Researcher: The binder covers a stretch of sheet, with its bordering loops and short helices, on a Psychrobacter surface-adhesin E family protein.

The target sequence is MDNFRLFAAVMLYSILANNFNYFCEVFLKKLAVILFSGFLFTYANASNWVQVHSDLEQKRYVYVDIESISVQGEYKQVLSKRIAIEDKIYFIVFNSYDCKSNPMRVKTTYFTSYNLDGSVRYSGSKSNFFEPLSPGTASKLEADFVCNF

The starting minibinder is MEEKELTEEEKKREEAVEKIYRFLVELVENHGESGEPEKLEEMVEAILDVLENEKDPEEIKRKVRKVLKAYSGEPADYYLFKLYDVL

The predicted pose of the binder on its target:
Amino acid sequence: MDNFRLFAAVMLYSILANNFNYFCEVFLKKLAVILFSGFLFTYANASNWVQVHSDLEQKRYVYVDIESISVQGEYKQVLSKRIAIEDKIYFIVFNSYDCKSNPMRVKTTYFTSYNLDGSVRYSGSKSNFFEPLSPGTASKLEADFVCNF
Amino acid sequence: MEEKELTEEEKKREEAVEKIYRFLVELVENHGESGEPEKLEEMVEAILDVLENEKDPEEIKRKVRKVLKAYSGEPADYYLFKLYDVL
Repeated sequence: MDNFRLFAAVMLYSILANNFNYFCEVFLKKLAVILFSGFLFTYANASNWVQVHSDLEQKRYVYVDIESISVQGEYKQVLSKRIAIEDKIYFIVFNSYDCKSNPMRVKTTYFTSYNLDGSVRYSGSKSNFFEPLSPGTASKLEADFVCNF
Repeated sequence: MEEKELTEEEKKREEAVEKIYRFLVELVENHGESGEPEKLEEMVEAILDVLENEKDPEEIKRKVRKVLKAYSGEPADYYLFKLYDVL
């Protein structure tokens, strides 16, 4: 029943996309994107930011979304938020940690910077390489938390 | 080797300088920077000049931040992120 319903839905979508004018085709694709986007948005609302480091003198803070911590192969992945109040900027980055290496390593695969009002400054893919973590860095402290979570 | 103890200020300067050198090494090795090698070189030279001519660790940090904020390459915010990771 469930597999048949999924198969029929895919078939119906395919038929509509092929047999209607481009307007109908675009509408159905937009509806599907809206439905999937709404699902992802609802799921993303479950985030839970925990502070893992602060520098009160520099007014900089490090948070991790503990609901985003997941295992991917040999690595642990996490969304990290870094706030620099004096420079009126914050970052949301997707970090992948190699918890098993010594020293531990980090790869930042996605990077977005924001003004404090939430508007995007820059967004893009970043590192394709794991870099060793150095003692005393924010990434090392974040790794210590994430790898022991 | 405890015969020669650095002052607290000298320890802070040495720490800041080492962190900034590590940051510069990582910056140069970052293969995500493209199309603007002259601007990257100019920025690195300016930072090295701060390290050579400034004694106060807080002035070093401030001036290095100022150089980075003046950098006009597209990944400037990523370089700030990396600098804040080590400082």

Modeller: That surface mixes aromatic, aliphatic and charged side chains. All structures and binding changes here are computed predictions rather than measurements. Each step is compared with the reference, the best design so far, and substitutions always belong to the binder.

Researcher: What does D77L/L80A do in helix 4?

Modeller: Binder Asp77 rests against target Ile89, Phe111 and Ser113, hydrogen-bonds to Ser113 and forms a salt bridge with Arg121. Binder Leu80 grazes target Phe91. The pair is predicted to be very harmful. No reliable pose emerges, perhaps because leucine cannot replace aspartate's polar bonds.

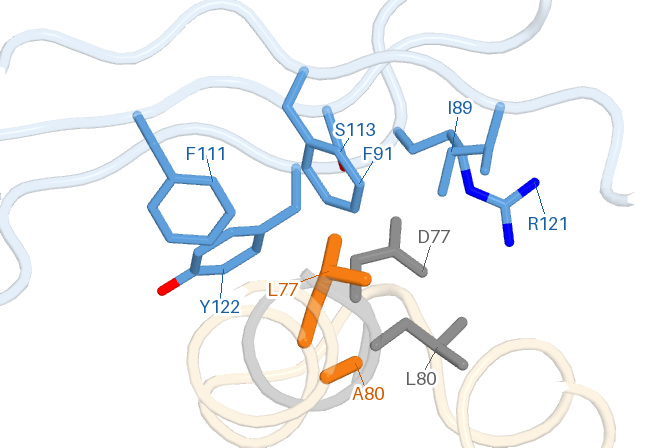
D77L/L80A beside target Phe91, Ser113 and Arg121, with old side chains gray, new ones orange and target residues blue. Each close-up shows one of several predicted models, with close polar atoms joined by dashes; the description keeps to bonds found in a majority of the models.

Researcher: And H31R/Y78W/D85G?

Modeller: Binder His31 has no steady contact, Tyr78 lies against target Phe111 and Lys126, and Asp85 bonds with target Arg82, Ala138 and Ser139. This step is expected to help and becomes the reference. Binder Arg31 stays unengaged, while Trp78 also reaches target Thr108. Gly85 gives up the salt bridge to target Arg82, but its backbone hydrogen-bonds to Ala138 and Ser139. A broader ring or a closer backbone fit could explain the gain.

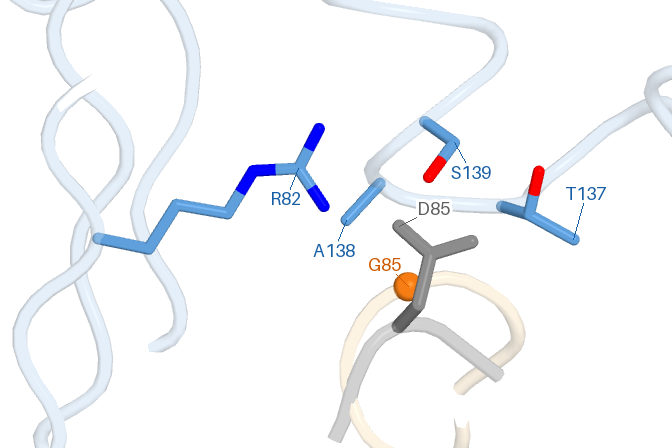
D85G with target Arg82, Ala138 and Ser139.

Researcher: What about E58A/D77T?

Modeller: Binder Glu58, in helix 3, hydrogen-bonds to target Gln58 near the like-charged Glu57, while Asp77 holds target Ser113 and Arg121. The substitutions are expected to hurt badly, leaving the binder's placement uncertain. Threonine is polar, but probably misses the charge that suits arginine.

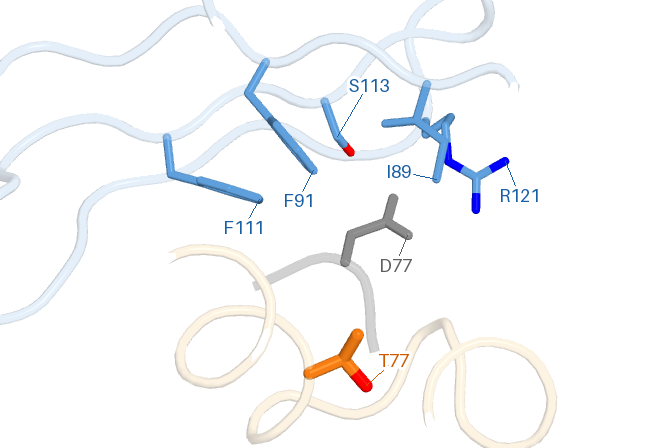
D77T, overlaid on the reference pose, near target Ser113 and Arg121.

Researcher: How does K19R/D77M fare?

Modeller: Binder Lys19, in helix 1, brushes target Gly136 and Thr137, and Asp77 has the same partners as before. This is predicted to be very harmful, with no dependable pose. Methionine's lack of charge is a plausible cause, though the substitutions are not separated.

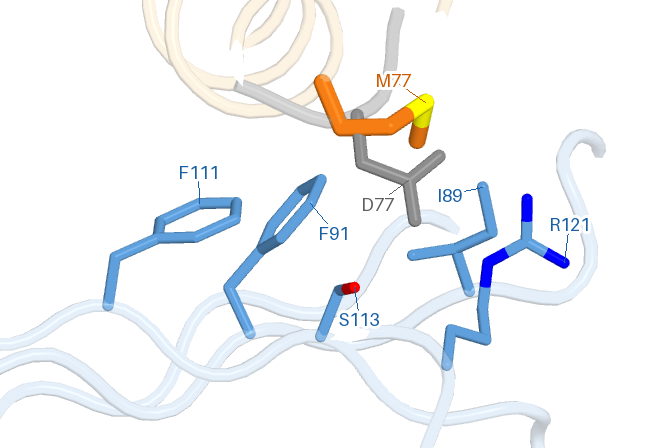
D77M, overlaid on the reference pose, near target Phe111, Ser113 and Arg121.

Researcher: What happens with E58K/E74N/F81E?

Modeller: Binder Glu58 bonds to target Gln58, and loop residue Glu74 meets target Tyr122 and Lys126. Binder Phe81 nestles among target Arg82, Phe91, Val93, Thr108 and Phe111. The combination is expected to hurt greatly. Binder Lys58 touches target Glu57, Asn74 only grazes target Tyr122, and Glu81 forms salt bridges with target Arg82 and Lys126. Those bridges may not repay the cost of putting a charge in a largely hydrophobic patch.

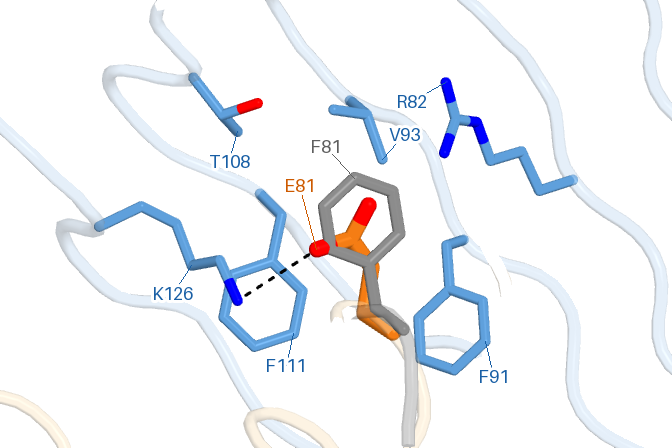
F81E among target Arg82, Phe91, Val93, Phe111 and Lys126.

Researcher: And D77L/F81M?

Modeller: Binder Asp77 holds target Ser113 and Arg121, and Phe81 fills that hydrophobic patch. Replacing both is predicted to be very harmful. No trustworthy pose results, so I can only infer that losing the charge, the flat ring or both is costly.

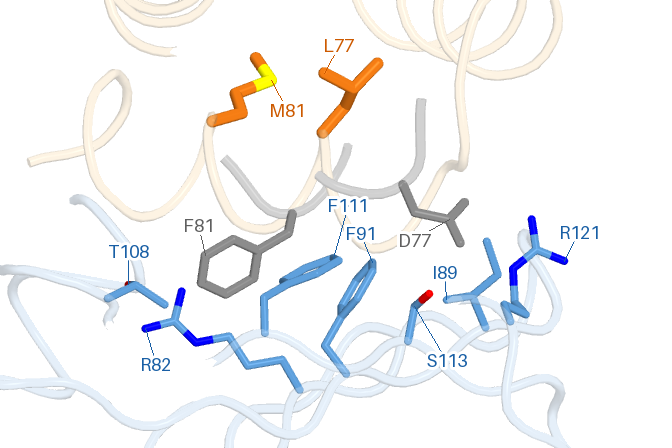
D77L/F81M, overlaid on the reference pose, with target Phe91, Phe111 and Arg121.

Researcher: What of D77A/Y84I?

Modeller: Binder Asp77 has those same bonds, while Tyr84 lies against target Arg60, Ala84 and Asp87, hydrogen-bonding to the last. This step is expected to hurt severely, and the binder cannot be placed reliably. Losing aspartate is the likely common thread, although it never changes alone.

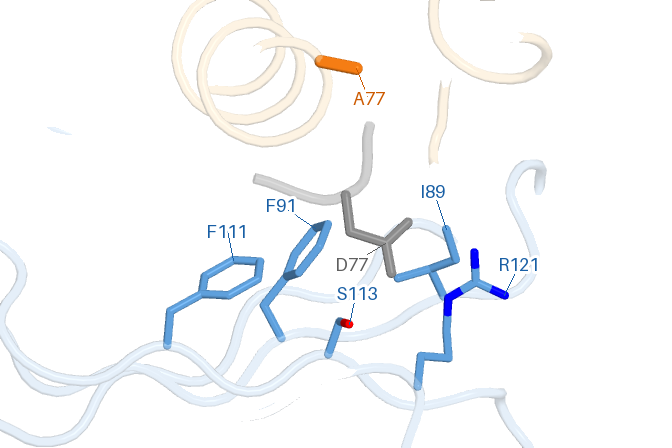
D77A, overlaid on the reference pose, near target Ser113 and Arg121.

Researcher: What does E74I/K82Y/L87W do?

Modeller: Binder Glu74 and Lys82 form salt bridges with target Lys126 and Glu131 respectively, and terminal Leu87 skims target Arg60, Gly136 and Ala138. The trio is predicted to be very harmful. Its pose is unresolved, and lost charge pairing or added bulk could be responsible.

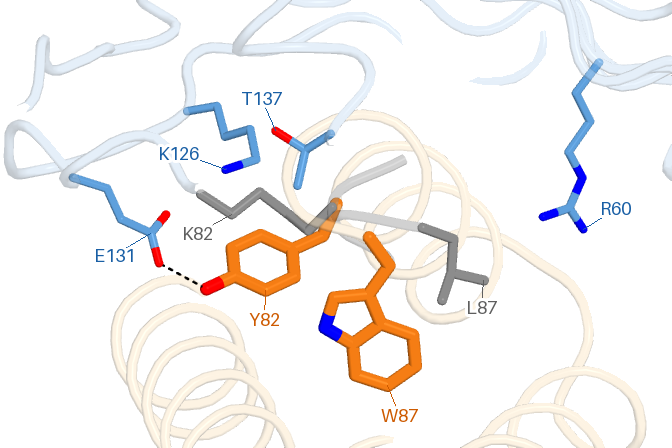
K82Y/L87W with target Arg60, Lys126, Glu131 and Thr137.

Researcher: How about K19L/E26W?

Modeller: Binder Lys19 brushes target Gly136 and Thr137, and Glu26 sits near the target's like-charged Glu131. The pair is expected to hurt. Binder Leu19 has no steady contact, while Trp26 leans on target Glu131. Removing repulsion ought to be useful, so the contacts do not clearly explain this.

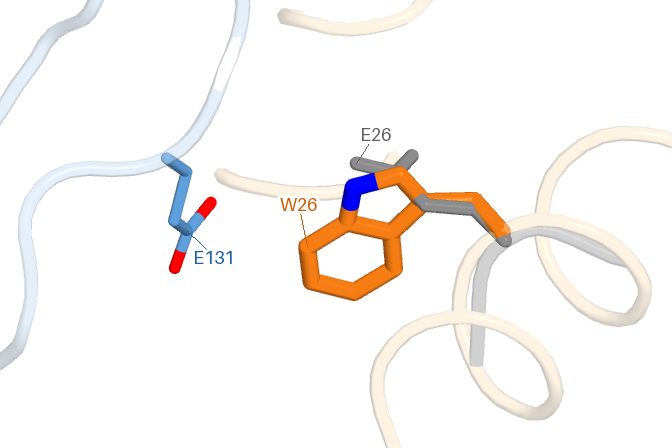
E26W beside target Glu131, with the old binder overlaid on the new pose.

Researcher: And K61Q/V86A?

Modeller: Binder Lys61 has no steady partner, and Val86 grazes target Thr137. This step is expected to help greatly and becomes the reference. Binder Gln61 lies against target Gln58 and hydrogen-bonds to Arg60, while Ala86 keeps the slight contact. Binder Asn30 and Pro75 also meet target Phe129 and Tyr122 respectively, though Glu58 loses its hydrogen bond and Glu74 its salt bridge. A neutral amide probably suits the nearby arginine better than lysine does, but alanine may contribute.

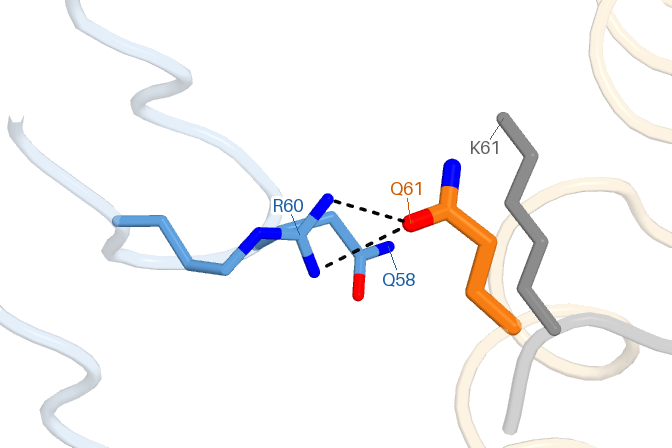
K61Q with target Gln58 and Arg60.

Researcher: What about A86S/L87R?

Modeller: Binder Ala86 and Leu87 lightly touch target Thr137, and the leucine also skims target Arg60, Gly136 and Ala138. These substitutions are predicted to be very harmful, with no reliable pose. The new arginine might repel target Arg60, or, like tryptophan earlier, be too large here.

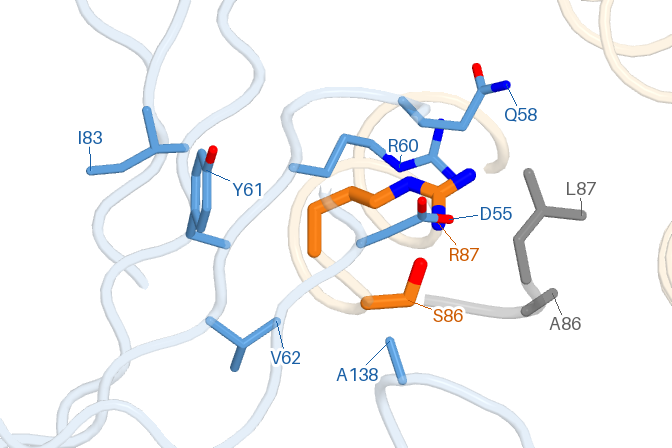
A86S/L87R, overlaid on the reference pose, near target Gln58, Arg60 and Ala138.

Researcher: How does K19Q/R22L fare?

Modeller: Binder Lys19 now hydrogen-bonds to the backbone of target Gly136, and Arg22 grazes target Ser134 and Pro135. The pair is expected to hurt badly. Binder Gln19 only brushes target Ser134, Leu22 has no steady partner, and Asn30 and Glu33 leave target Phe129. Long, positive side chains may help hold helix 1 against this loop.

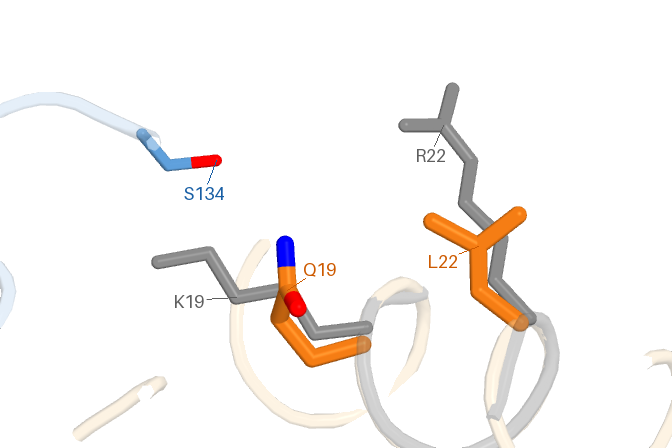
K19Q/R22L near target Ser134, with the old binder overlaid on the new pose.

Researcher: What happens with E58N/Y84L?

Modeller: Binder Glu58 sits near the target's negative Glu57, and Tyr84 contacts target Arg60, Ala84 and Asp87. The step is predicted to be helpful and becomes the reference. Binder Asn58 hydrogen-bonds to target Glu57 and Gln58, while Leu84 retains only target Arg60. Binder Arg62 and Arg65 gain salt bridges with target Glu86. Less repulsion, perhaps with room freed by the smaller leucine, may let helix 3 settle closer.

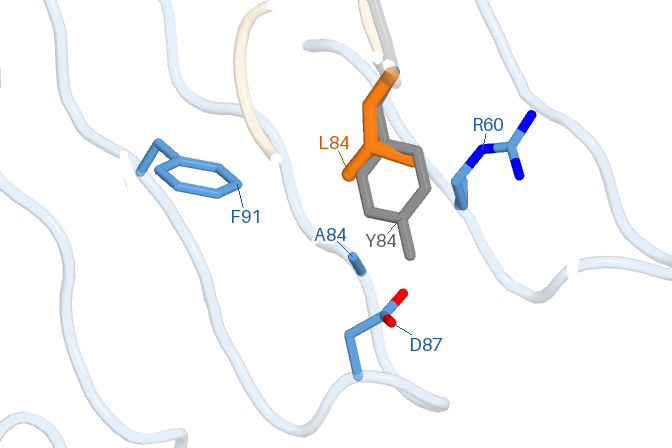
Y84L with target Arg60, Ala84 and Asp87.

Researcher: And S34V/R65Q?

Modeller: Binder Ser34 grazes target Phe129 and Glu131. Binder Arg65 hydrogen-bonds to target Gln58 and pairs with Glu86 and Asp87. Changing both is expected to hurt greatly. Binder Val34 just reaches target Lys126, Gln65 only brushes target Arg60 and Asp87, and Arg62 loses its salt bridge too. That acidic patch probably needs a positive partner.

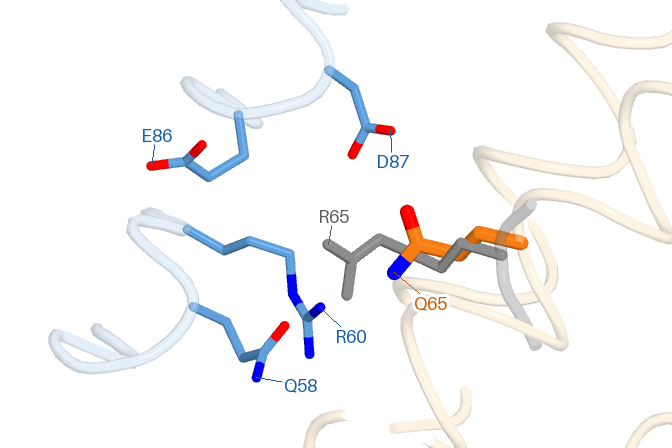
R65Q with target Gln58, Arg60, Glu86 and Asp87.

Researcher: What does Q61L/A86Q do?

Modeller: Binder Gln61 contacts target Gln58 and Arg60, and Ala86 skims target Thr137. The pair is predicted to be harmful. Binder Leu61 still lies against target Gln58 but cannot hydrogen-bond to Arg60, while Gln86 grazes target Ser134 and Thr137. Binder Asn58 and Arg62 also lose bonds, suggesting a loosened polar network.

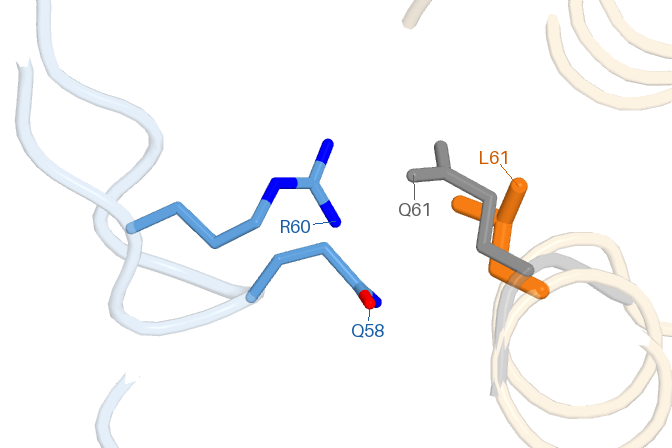
Q61L with target Gln58 and Arg60.

Researcher: What about N58G/Q61N/E74G?

Modeller: Binder Asn58 and Gln61 bond across target Glu57, Gln58 and Arg60, while Glu74 brushes target Tyr122. This step is expected to hurt severely. Binder Gly58 and Asn61 scarcely reach target Gln58, and Gly74 keeps its faint contact. The shorter residues probably cannot span the gap, and glycine may also destabilize helix 3.

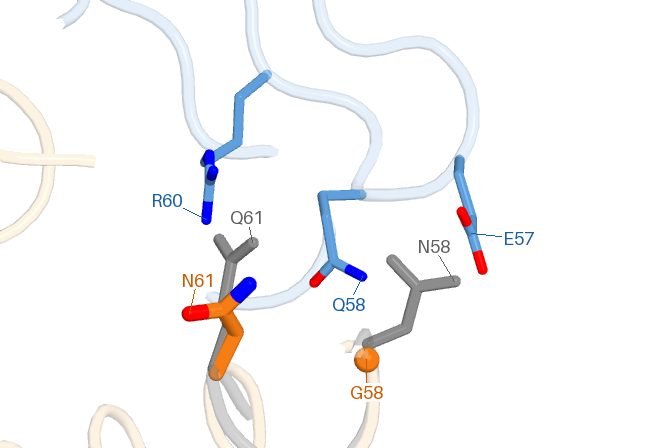
N58G/Q61N with target Glu57, Gln58 and Arg60.

Researcher: And R22N/N30P/F81Y?

Modeller: Binder Arg22 rests on target Ser134, Asn30 on target Phe129, and Phe81 in the hydrophobic patch. The combination is predicted to be very harmful. Binder Asn22 and Pro30 lose steady contact, whereas Tyr81 keeps the ring's packing and hydrogen-bonds to target Asn95. Proline may distort helix 1, so tyrosine's own effect remains unclear.

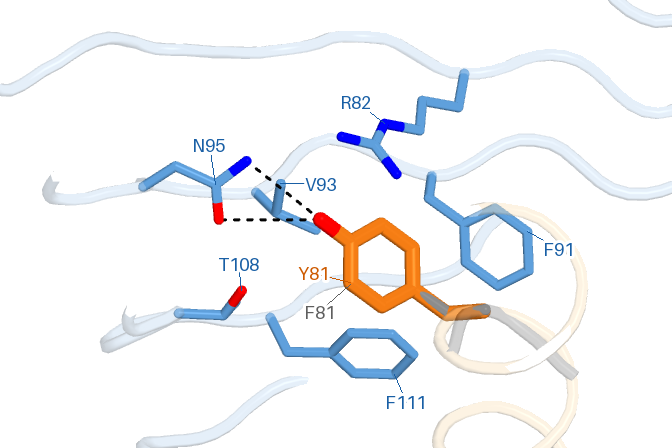
F81Y among target Phe91, Val93, Asn95 and Phe111.

Researcher: Which design is best overall?

Modeller: The one carrying H31R/E58N/K61Q/Y78W/Y84L/D85G/V86A, which together are expected to help greatly relative to the start. Its interface is confidently predicted.

Its sequence is MEEKELTEEEKKREEAVEKIYRFLVELVENRGESGEPEKLEEMVEAILDVLENEKDPNEIQRKVRKVLKAYSGEPADWYLFKLLGAL

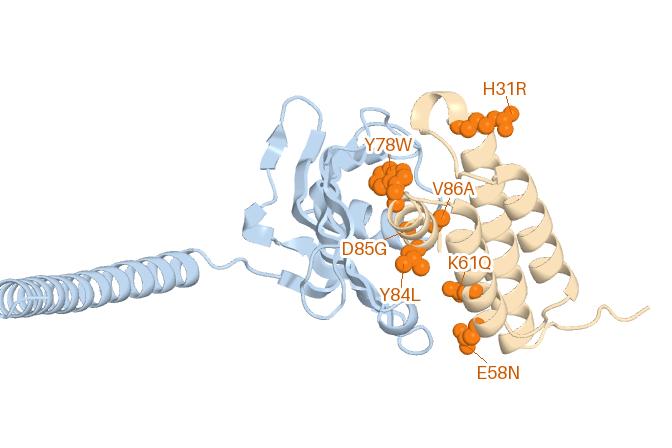
The whole final complex, with the target pale blue, the binder pale orange and side chains that differ from the start as orange spheres.

Researcher: What does this target want from a binder?

Modeller: Because substitutions come in groups, individual preferences are inferred. In binder helix 4, the predictions favor aspartate at 77 for target Ser113 and Arg121, and aromatic Trp78 and Phe81 on the sheet around target Phe111. They also favor keeping binder Lys82 opposite target Glu131, with glycine at 85 offering its backbone to target Ala138 and Ser139.

In helix 3, they favor the neutral amides Asn58 and Gln61 against target Glu57, Gln58 and Arg60, and arginines at 62 and 65 facing the target's acidic Glu86 and Asp87 patch. In helix 1, Lys19, Arg22 and Asn30 appear to hold the target loop from Phe129 to Gly136.

The predictions favor avoiding uncharged replacements for binder Asp77, a charge at 81, shortened side chains at 58 and 61, larger residues at 87 and proline within helix 1.